Q: The target is the plasmid stabilization system protein ParE from Alphaproteobacteria: MLPVRLSPRTLADRDRLFAFLVEMSPQVADRAMAVLQDALGDIGKFPRLGRPGPPGYRRLVVRFGQGGYEVRYRIVPDAVLVTRIFHTREDR

The starting nanobody, numbered sequentially along its chain, is: QVQLVESGGGLVQAGDSLRLSCAASGRTSSMLIDGWFRQALGKEREFVAVISWSDGSTYYTDSVKGRFTISRDNAKNTVYLQMNSLKPEDTAVYYCARGFPLLISDIFSESSASYWGQGTQVTVSS

Predicted structure:
Amino acid sequence: MLPVRLSPRTLADRDRLFAFLVEMSPQVADRAMAVLQDALGDIGKFPRLGRPGPPGYRRLVVRFGQGGYEVRYRIVPDAVLVTRIFHTREDR
Amino acid sequence: QVQLVESGGGLVQAGDSLRLSCAASGRTSSMLIDGWFRQALGKEREFVAVISWSDGSTYYTDSVKGRFTISRDNAKNTVYLQMNSLKPEDTAVYYCARGFPLLISDIFSESSASYWGQGTQVTVSS
């Protein structure tokens, strides 16, 4: 199991996603964030779980409702570094 | 938009008590955590206490255990920090924070916080 770390951009992504979700429904926000928490735990346990993406990092698609989230991360010597989290309907 | 407004700071003598309040606006969810950080002059902001919205679990930094109590009133969307047996070393600006952490390992760090209050000064004279 590797520790998972969040980049500054990922913290900004978190805040943007939460702000959107909670305005729609606090219950939806709770479920979405729980699903993301579980996904982050999974890549700590299984760093190669996500598919290879652009050179140097991986992506894990997490389904939720009618869409989902994409977690982009790198495997570094001592950690899994999450670099971005997107909703699947966002332009990247 | 969440706004956090602290109150209850002031100047007191060593051994006194103070109760800080943090009134929050906006919607709540069970995945939230609320907490207090403090920053003494010339130092980095440090964790003081946190309370989980979901089950009421609390955690404190070692230097305040047994003296400070964090609590919340869910109906008022308000978090409190009861500070007893105050020491000059507790002098700091106290910040209320609300977070939605993606990692359990981050609940004690500034990175877990999404919203911050303006801060309230607590000064403890000897």
């Amino acid at each position: 199991m590797l520790p998972v770390r969040l980049s500054p951009r990922t913290l900004a992504d978190r805040d943007r996603l939460f702000a959107f979700l909670v305005e729609m429904s606090p219950q939806v926000a709770d479920r979405a964030m729980a699903v993301l928490q579980d996904a982050l735990g999974d890549i700590g346990k299984f760093p190669r779980l996500g598919r290879p993406g652009p050179p140097g990092y991986r992506r894990l698609v997490v389904r939720f409702g009618q869409g989902g989230y994409e977690v982009r991360y790198r495997i570094v010597p001592d950690a899994v570094l999450v670099t971005r989290i997107f909703h699947t309907r966002e332009d990247r | 938009q969440v706004q956090l407004v602290e109150s209850g700071g002031g100047l007191v003598q060593a051994g006194d008590s103070l109760r800080l309040s943090c009134a929050a606006s906006g919607r709540t969810s069970s995945m939230l955590i609320d907490g207090w950080f403090r920053q003494a002059l010339g130092k980095e902001r440090e964790f003081v206490a946190v309370i989980s919205w979901s089950d009421g679990s609390t955690y404190y930094t070692d230097s305040v255990k047994g003296r400070f109590t964090i609590s919340r009133d869910n109906a008022k969307n308000t978090v409190y920090l009861q500070m007893n047996s105050l020491k000059p070393e507790d002098t700091a600006v106290y910040y209320c924070a609300r977070g939605f952490p993606l990692l359990i390992s981050d609940i004690f760090s500034e990175s877990s916080a999404s919203y911050w209050g303006q801060g309230t000064q607590v000064t403890v004279s000897s």

A: All structures and binding effects here are computed estimates, with no experimental test behind them.

Q: Should I expect L102V with S114K to boost binding?

A: No, expect a steep decline. In the starting binder's CDR3, Leu102 rests against target Leu6, Arg14, Met33 and Leu40, while Ser114 hydrogen-bonds to target Asp15. The variant has no reliable modelled placement. Valine may be too short to span that largely hydrophobic patch, but the two replacements cannot be judged separately.

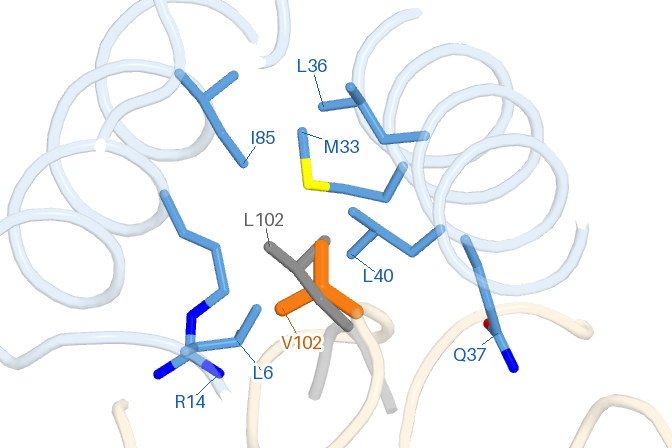
L102V is shown near target Leu6, Arg14, Met33 and Leu40, with the old side chain gray, the new one orange and target residues blue. Dashes in these pictures mark polar contacts in a single prediction; the text follows the consensus of the predictions, so the two can differ.

Q: Can the variant with S29D and D106W out-bind the working design, still the starting sequence?

A: No, it is predicted to fall far short. Binder Ser29 in CDR1 hydrogen-bonds to target Asp30, and binder Asp106 in CDR3 only grazes target Leu6. The new contacts are uncertain. An aspartate could repel the target's Asp30, and tryptophan adds bulk while removing a charge, so either might contribute.

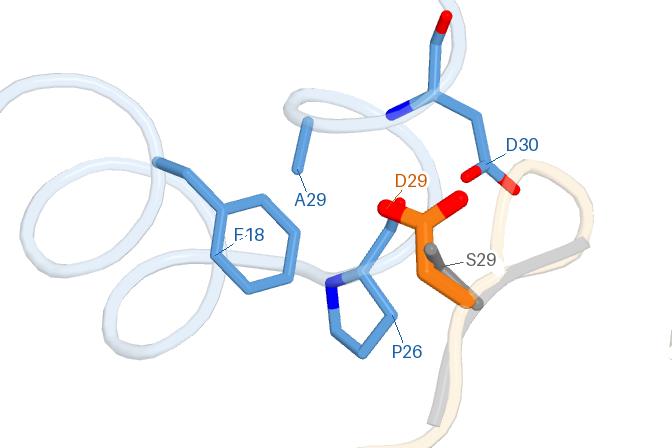
S29D is overlaid on the earlier design's pose near target Pro26 and Asp30.

Q: Does L103M gain or lose affinity compared with the working design?

A: It loses predicted affinity. Binder Leu103 nestles against target Val4, Leu6 and Leu40, whereas the methionine variant cannot be placed with confidence. Both side chains are hydrophobic, which suggests that leucine's branched shape matters here too.

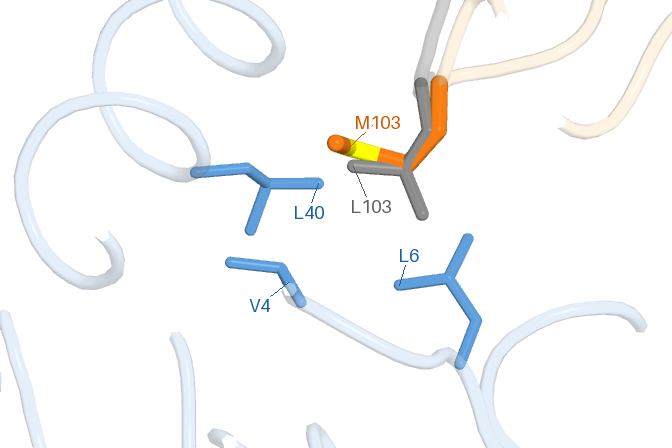
L103M is shown with target Val4, Leu6 and Leu40.

Q: Is S112G an improvement over the working design?

A: Yes, a predicted improvement, and it joins the working design. This CDR3 position only brushes target Arg14 with either residue, and binder Leu32 loses its contact with target Phe18, so the contacts do not explain the gain. Glycine may let the loop bend more comfortably.

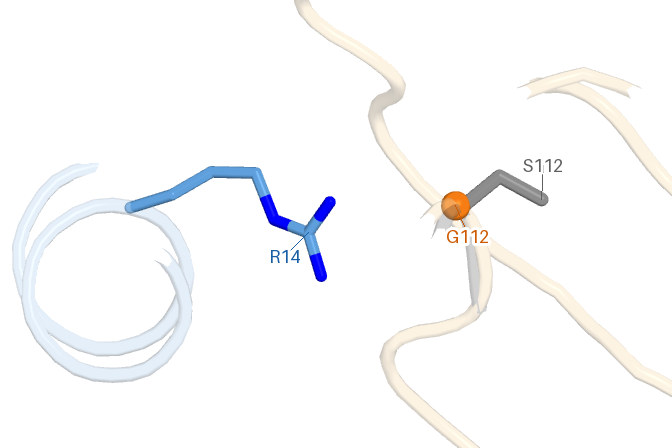
S112G is shown beside target Arg14.

Q: Should I expect F100D with S114W to strengthen binding?

A: No, expect a large drop. The replacements remove the binder's Phe100 ring, which lies against target Phe18, and the Ser114 hydroxyl that bonds to target Asp15. No dependable pose emerges. Aspartate is probably a poor partner for an aromatic surface, though the bulky tryptophan may share the blame.

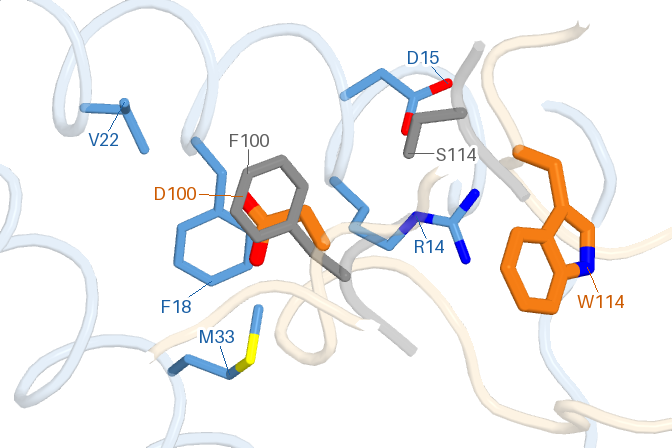
F100D and S114W are overlaid on the earlier pose near target Arg14, Asp15, Phe18 and Met33.

Q: Can the D106N variant out-bind the working design?

A: No, it falls well short in the prediction, with no trustworthy bound arrangement. Binder Asp106 scarcely meets target Leu6, so that contact does not account for the loss. Asparagine is similar in size but neutral, suggesting that the negative charge matters, perhaps because target Arg14 is nearby.

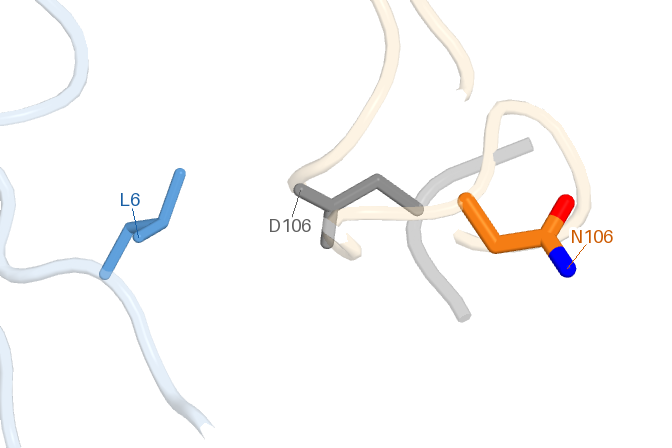
D106N is shown beside target Leu6.

Q: Does pairing S29Y with S30H gain or lose affinity?

A: It loses affinity in the model. Binder Tyr29 keeps the serine's contact with target Pro26 and adds target Val22, but gives up the hydrogen bond to target Asp30. Binder Ser30 bonds to that aspartate through both backbone and side chain, while His30 keeps only the backbone bond. The extra packing apparently fails to offset the lost bonds.

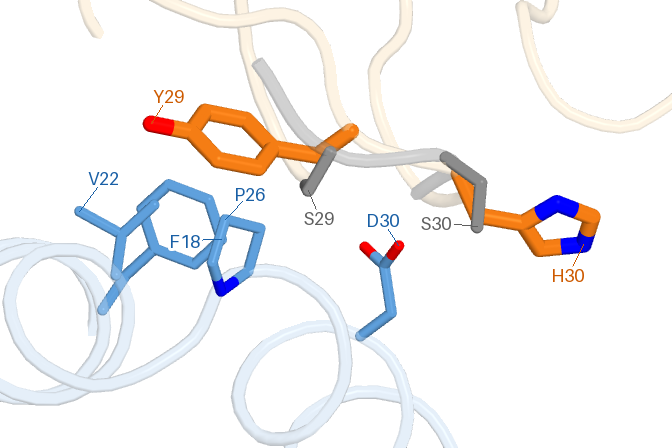
S29Y and S30H are shown with target Val22, Pro26 and Asp30.

Q: Is L103G an improvement for binding the target?

A: No, it is a large predicted step backward. Glycine removes the whole binder side chain that covers target Val4, Leu6 and Leu40, and the pose becomes uncertain. Together with the methionine result, this points to a hydrophobic patch that needs filling with the appropriate shape.

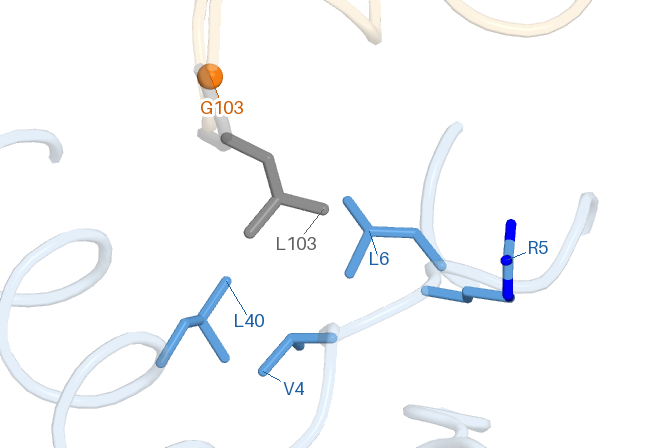
L103G is shown with target Val4, Arg5, Leu6 and Leu40.

Q: Should I expect G112P to boost binding?

A: No, expect a sharp decline. Binder Gly112 has only a glancing contact with target Arg14, and the proline variant cannot be positioned reliably. With glycine favored over serine and rigid proline faring badly, backbone freedom seems the likeliest explanation.

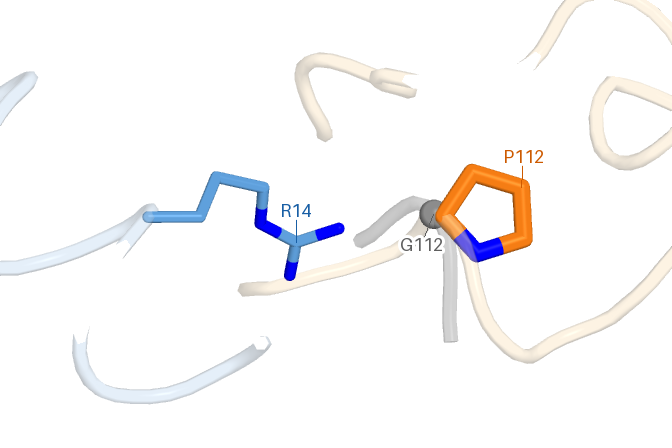
G112P is shown beside target Arg14.

Q: Can the variant with S30T and F100E out-bind the working design?

A: No, its computed binding is far weaker, and its contacts are unresolved. Threonine keeps a hydroxyl but adds a methyl where binder Ser30 bonds to target Asp30. Glutamate puts a charge where binder Phe100 lies along target Arg14, Asp15, Phe18 and Ala19. Losing the ring is the more drastic change, but its effect is not isolated.

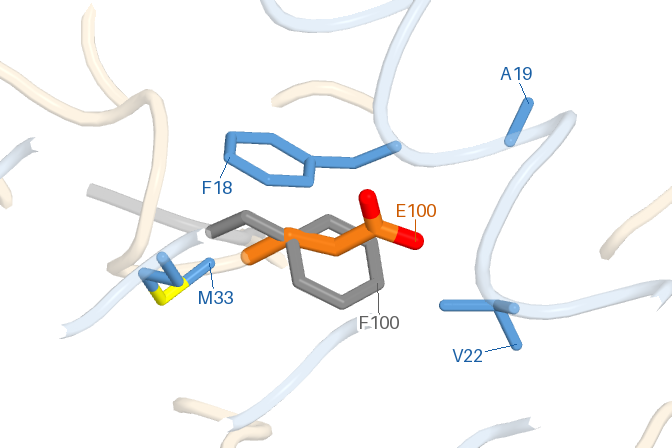
F100E is overlaid on the earlier pose near target Phe18, Ala19, Val22 and Met33.

Q: Does S29D with L102I gain or lose affinity against the working design?

A: It loses a great deal of predicted affinity and has no convincing pose. Binder Ser29, which touches target Pro26 and bonds to target Asp30, again becomes an acid that could face another acid. Isoleucine branches closer to the backbone than binder Leu102 and may fit less well among target Leu6, Met33 and Leu40. Either could be responsible.

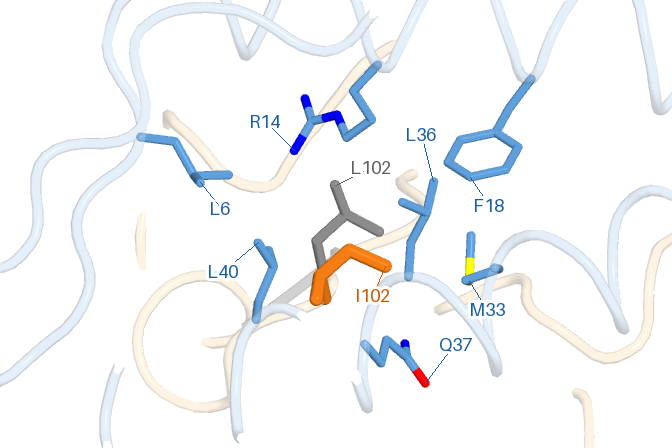
L102I is overlaid on the earlier pose near target Leu6, Arg14, Met33 and Leu40.

Q: Is M31V with F100E an improvement?

A: No, the prediction is a major step backward. In CDR1, binder Met31 leans on target Asp30, Met33 and Ala34, and its backbone bonds to that aspartate. Valine has less reach, and glutamate again removes the binder's ring from target Phe18. Lost packing at either site is plausible, but the variant's placement is too uncertain to tell.

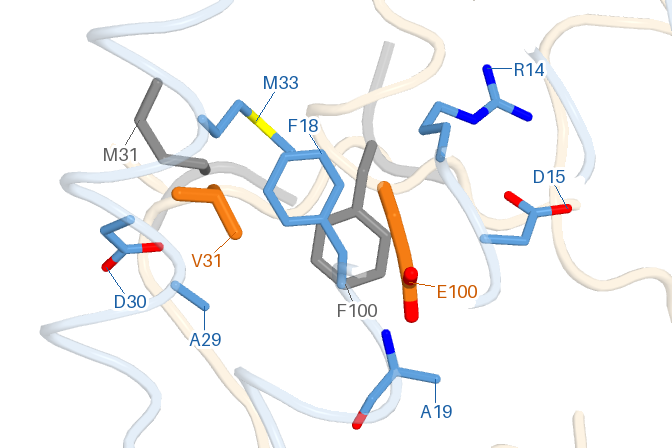
M31V and F100E are overlaid on the earlier pose near target Asp15, Phe18, Asp30 and Met33.

Q: Should I expect S29A with S52R to boost binding?

A: Yes, a boost is predicted, and both enter the working design. Binder Ala29 stays against target Pro26 but loses the serine's bond to target Asp30. Position 52 in CDR2 makes no lasting target contact as serine or arginine. Meanwhile, binder Met31 trades contact with target Ala34 for target Phe18. That repacking may help, though neither replacement can take the credit alone.

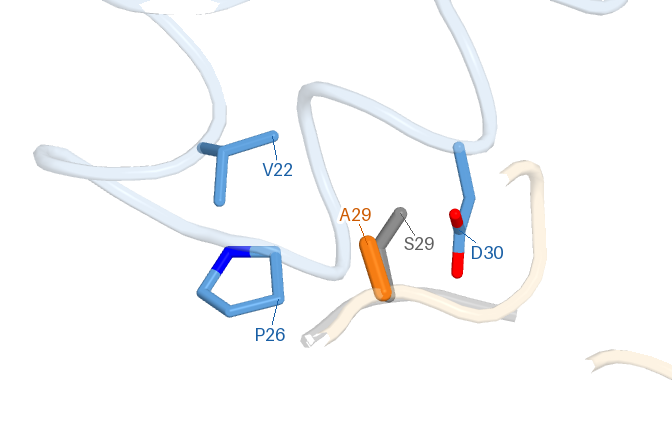
S29A is shown with target Val22, Pro26 and Asp30.

Q: Can the D106E variant out-bind this working design?

A: Yes, it is predicted to, and it is carried forward. Where binder Asp106 merely skims target Leu6, Glu106 forms a salt bridge with target Arg14. The extra methylene seems to bring the negative charge within reach, outweighing a lost contact between binder Leu102 and target Phe18.

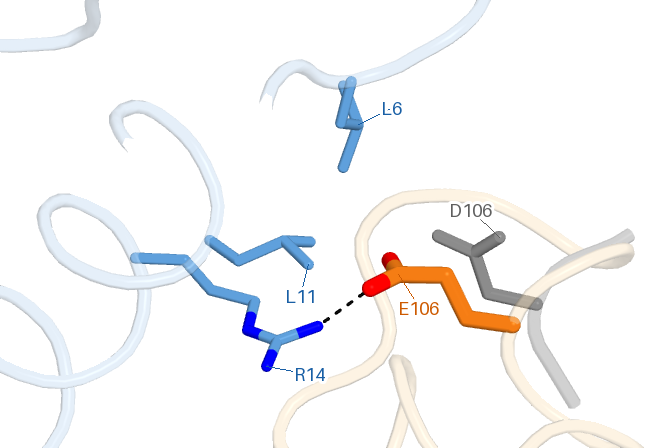
D106E is shown with target Leu6, Leu11 and Arg14.

Q: Does D55S gain or lose affinity?

A: Neither; predicted affinity is about the same, and the working design keeps Asp55. This CDR2 position has no persistent target contact with either side chain, which probably explains its tolerance. Binder Leu102 regains contact with target Phe18 without an evident benefit.

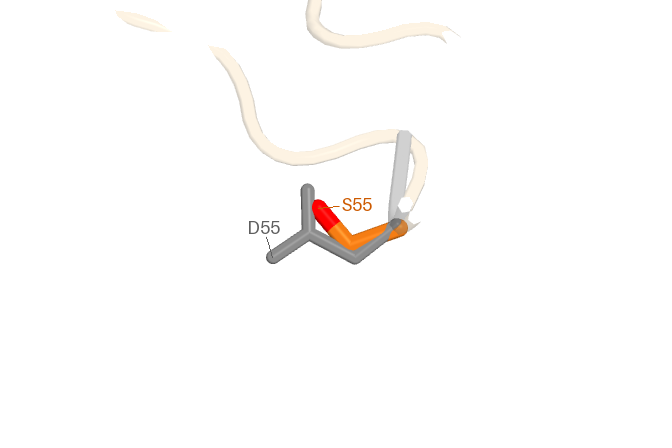
D55S is shown with no target residue close enough to draw.

Q: Is E106L an improvement over the working design?

A: No, it is a big step backward in modelled binding. Binder Leu106 settles against target Leu6, but the salt bridge to target Arg14 disappears. Binder Ala113 gains a backbone bond to that arginine, while binder Met31 and Leu102 lose touch with target Phe18 and Leu36, respectively. Hydrophobic contact here appears a poor substitute for the charge pair.

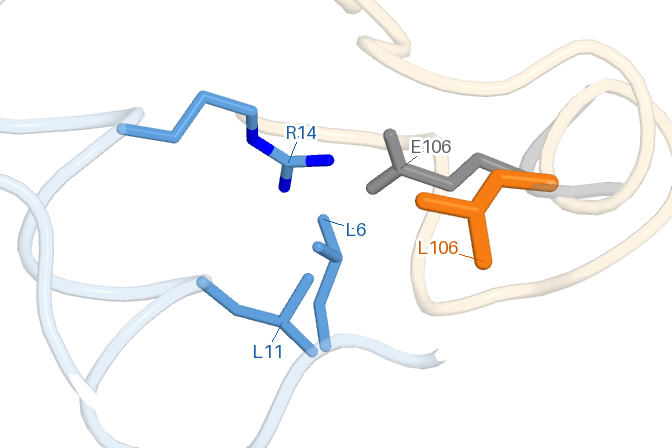
E106L is shown with target Leu6, Leu11 and Arg14.

Q: Should I expect F100I with E106N to boost binding?

A: No, expect a heavy decline. Binder Ile100 still meets target Arg14 and Phe18 but, unlike phenylalanine, misses Asp15 and Ala19. Binder Asn106 gives up the salt bridge and only grazes target Leu6.

Elsewhere, binder Ala29 and Leu32 pick up target Phe18 and binder Ser114 bonds to target Arg14, while binder Met31 loses target Ala29 and binder Leu102 loses target Met33. The missing charge probably contributes, as with other neutral residues at 106, but isoleucine's share is unknown.

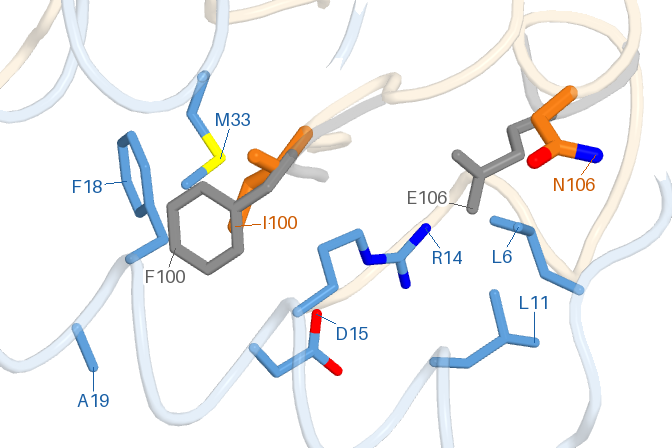
F100I and E106N are shown with target Leu6, Arg14, Asp15, Phe18 and Ala19.

Q: Which design comes out best overall?

A: The one carrying S29A, S52R, D106E and S112G has a confidently modelled interface and is predicted to bind far better than the start: QVQLVESGGGLVQAGDSLRLSCAASGRTASMLIDGWFRQALGKEREFVAVIRWSDGSTYYTDSVKGRFTISRDNAKNTVYLQMNSLKPEDTAVYYCARGFPLLISEIFSESGASYWGQGTQVTVSS

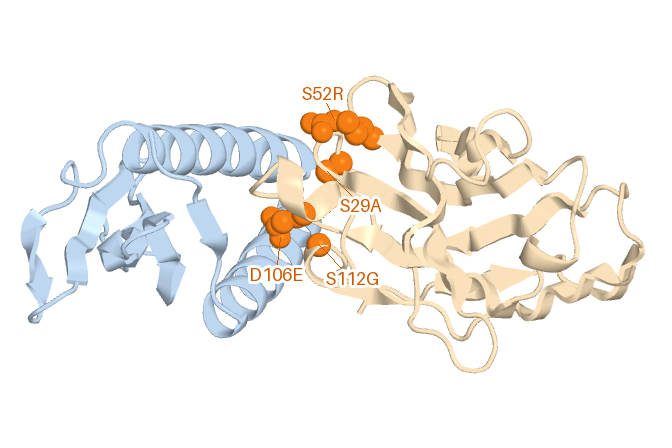
The final complex is shown with the target pale blue, the binder pale orange and side chains that differ from the start as orange spheres.

Q: What does this target want from a binder?

A: The predictions favor a hydrophobic center supplied mainly by CDR3. Binder Leu102 and Leu103 cover the target patch around Val4, Leu6, Met33, Leu36 and Leu40, while binder Phe100 and, from CDR1, Met31 meet target Phe18. The case for leucine is clearest at 103, since the other three change only in paired replacements.

Around that center, they favor an acid at binder position 106, preferably glutamate, to pair with target Arg14. Hydrogen bonds link binder Ser30 to target Asp30, binder Ser114 to target Asp15 and binder Arg27 to the backbone of target Glu23. The backbones of binder Pro101 and Ser111 engage target Gln37 and Arg14, respectively. Flexible glycine suits binder position 112, and a small alanine suits 29, at least alongside Arg52.

The predictions argue against neutralizing binder position 106, stiffening 112 with proline, or exchanging Leu103 for methionine or glycine. With less certainty, they also discourage acids at 29 or 100 and valine or isoleucine at 102.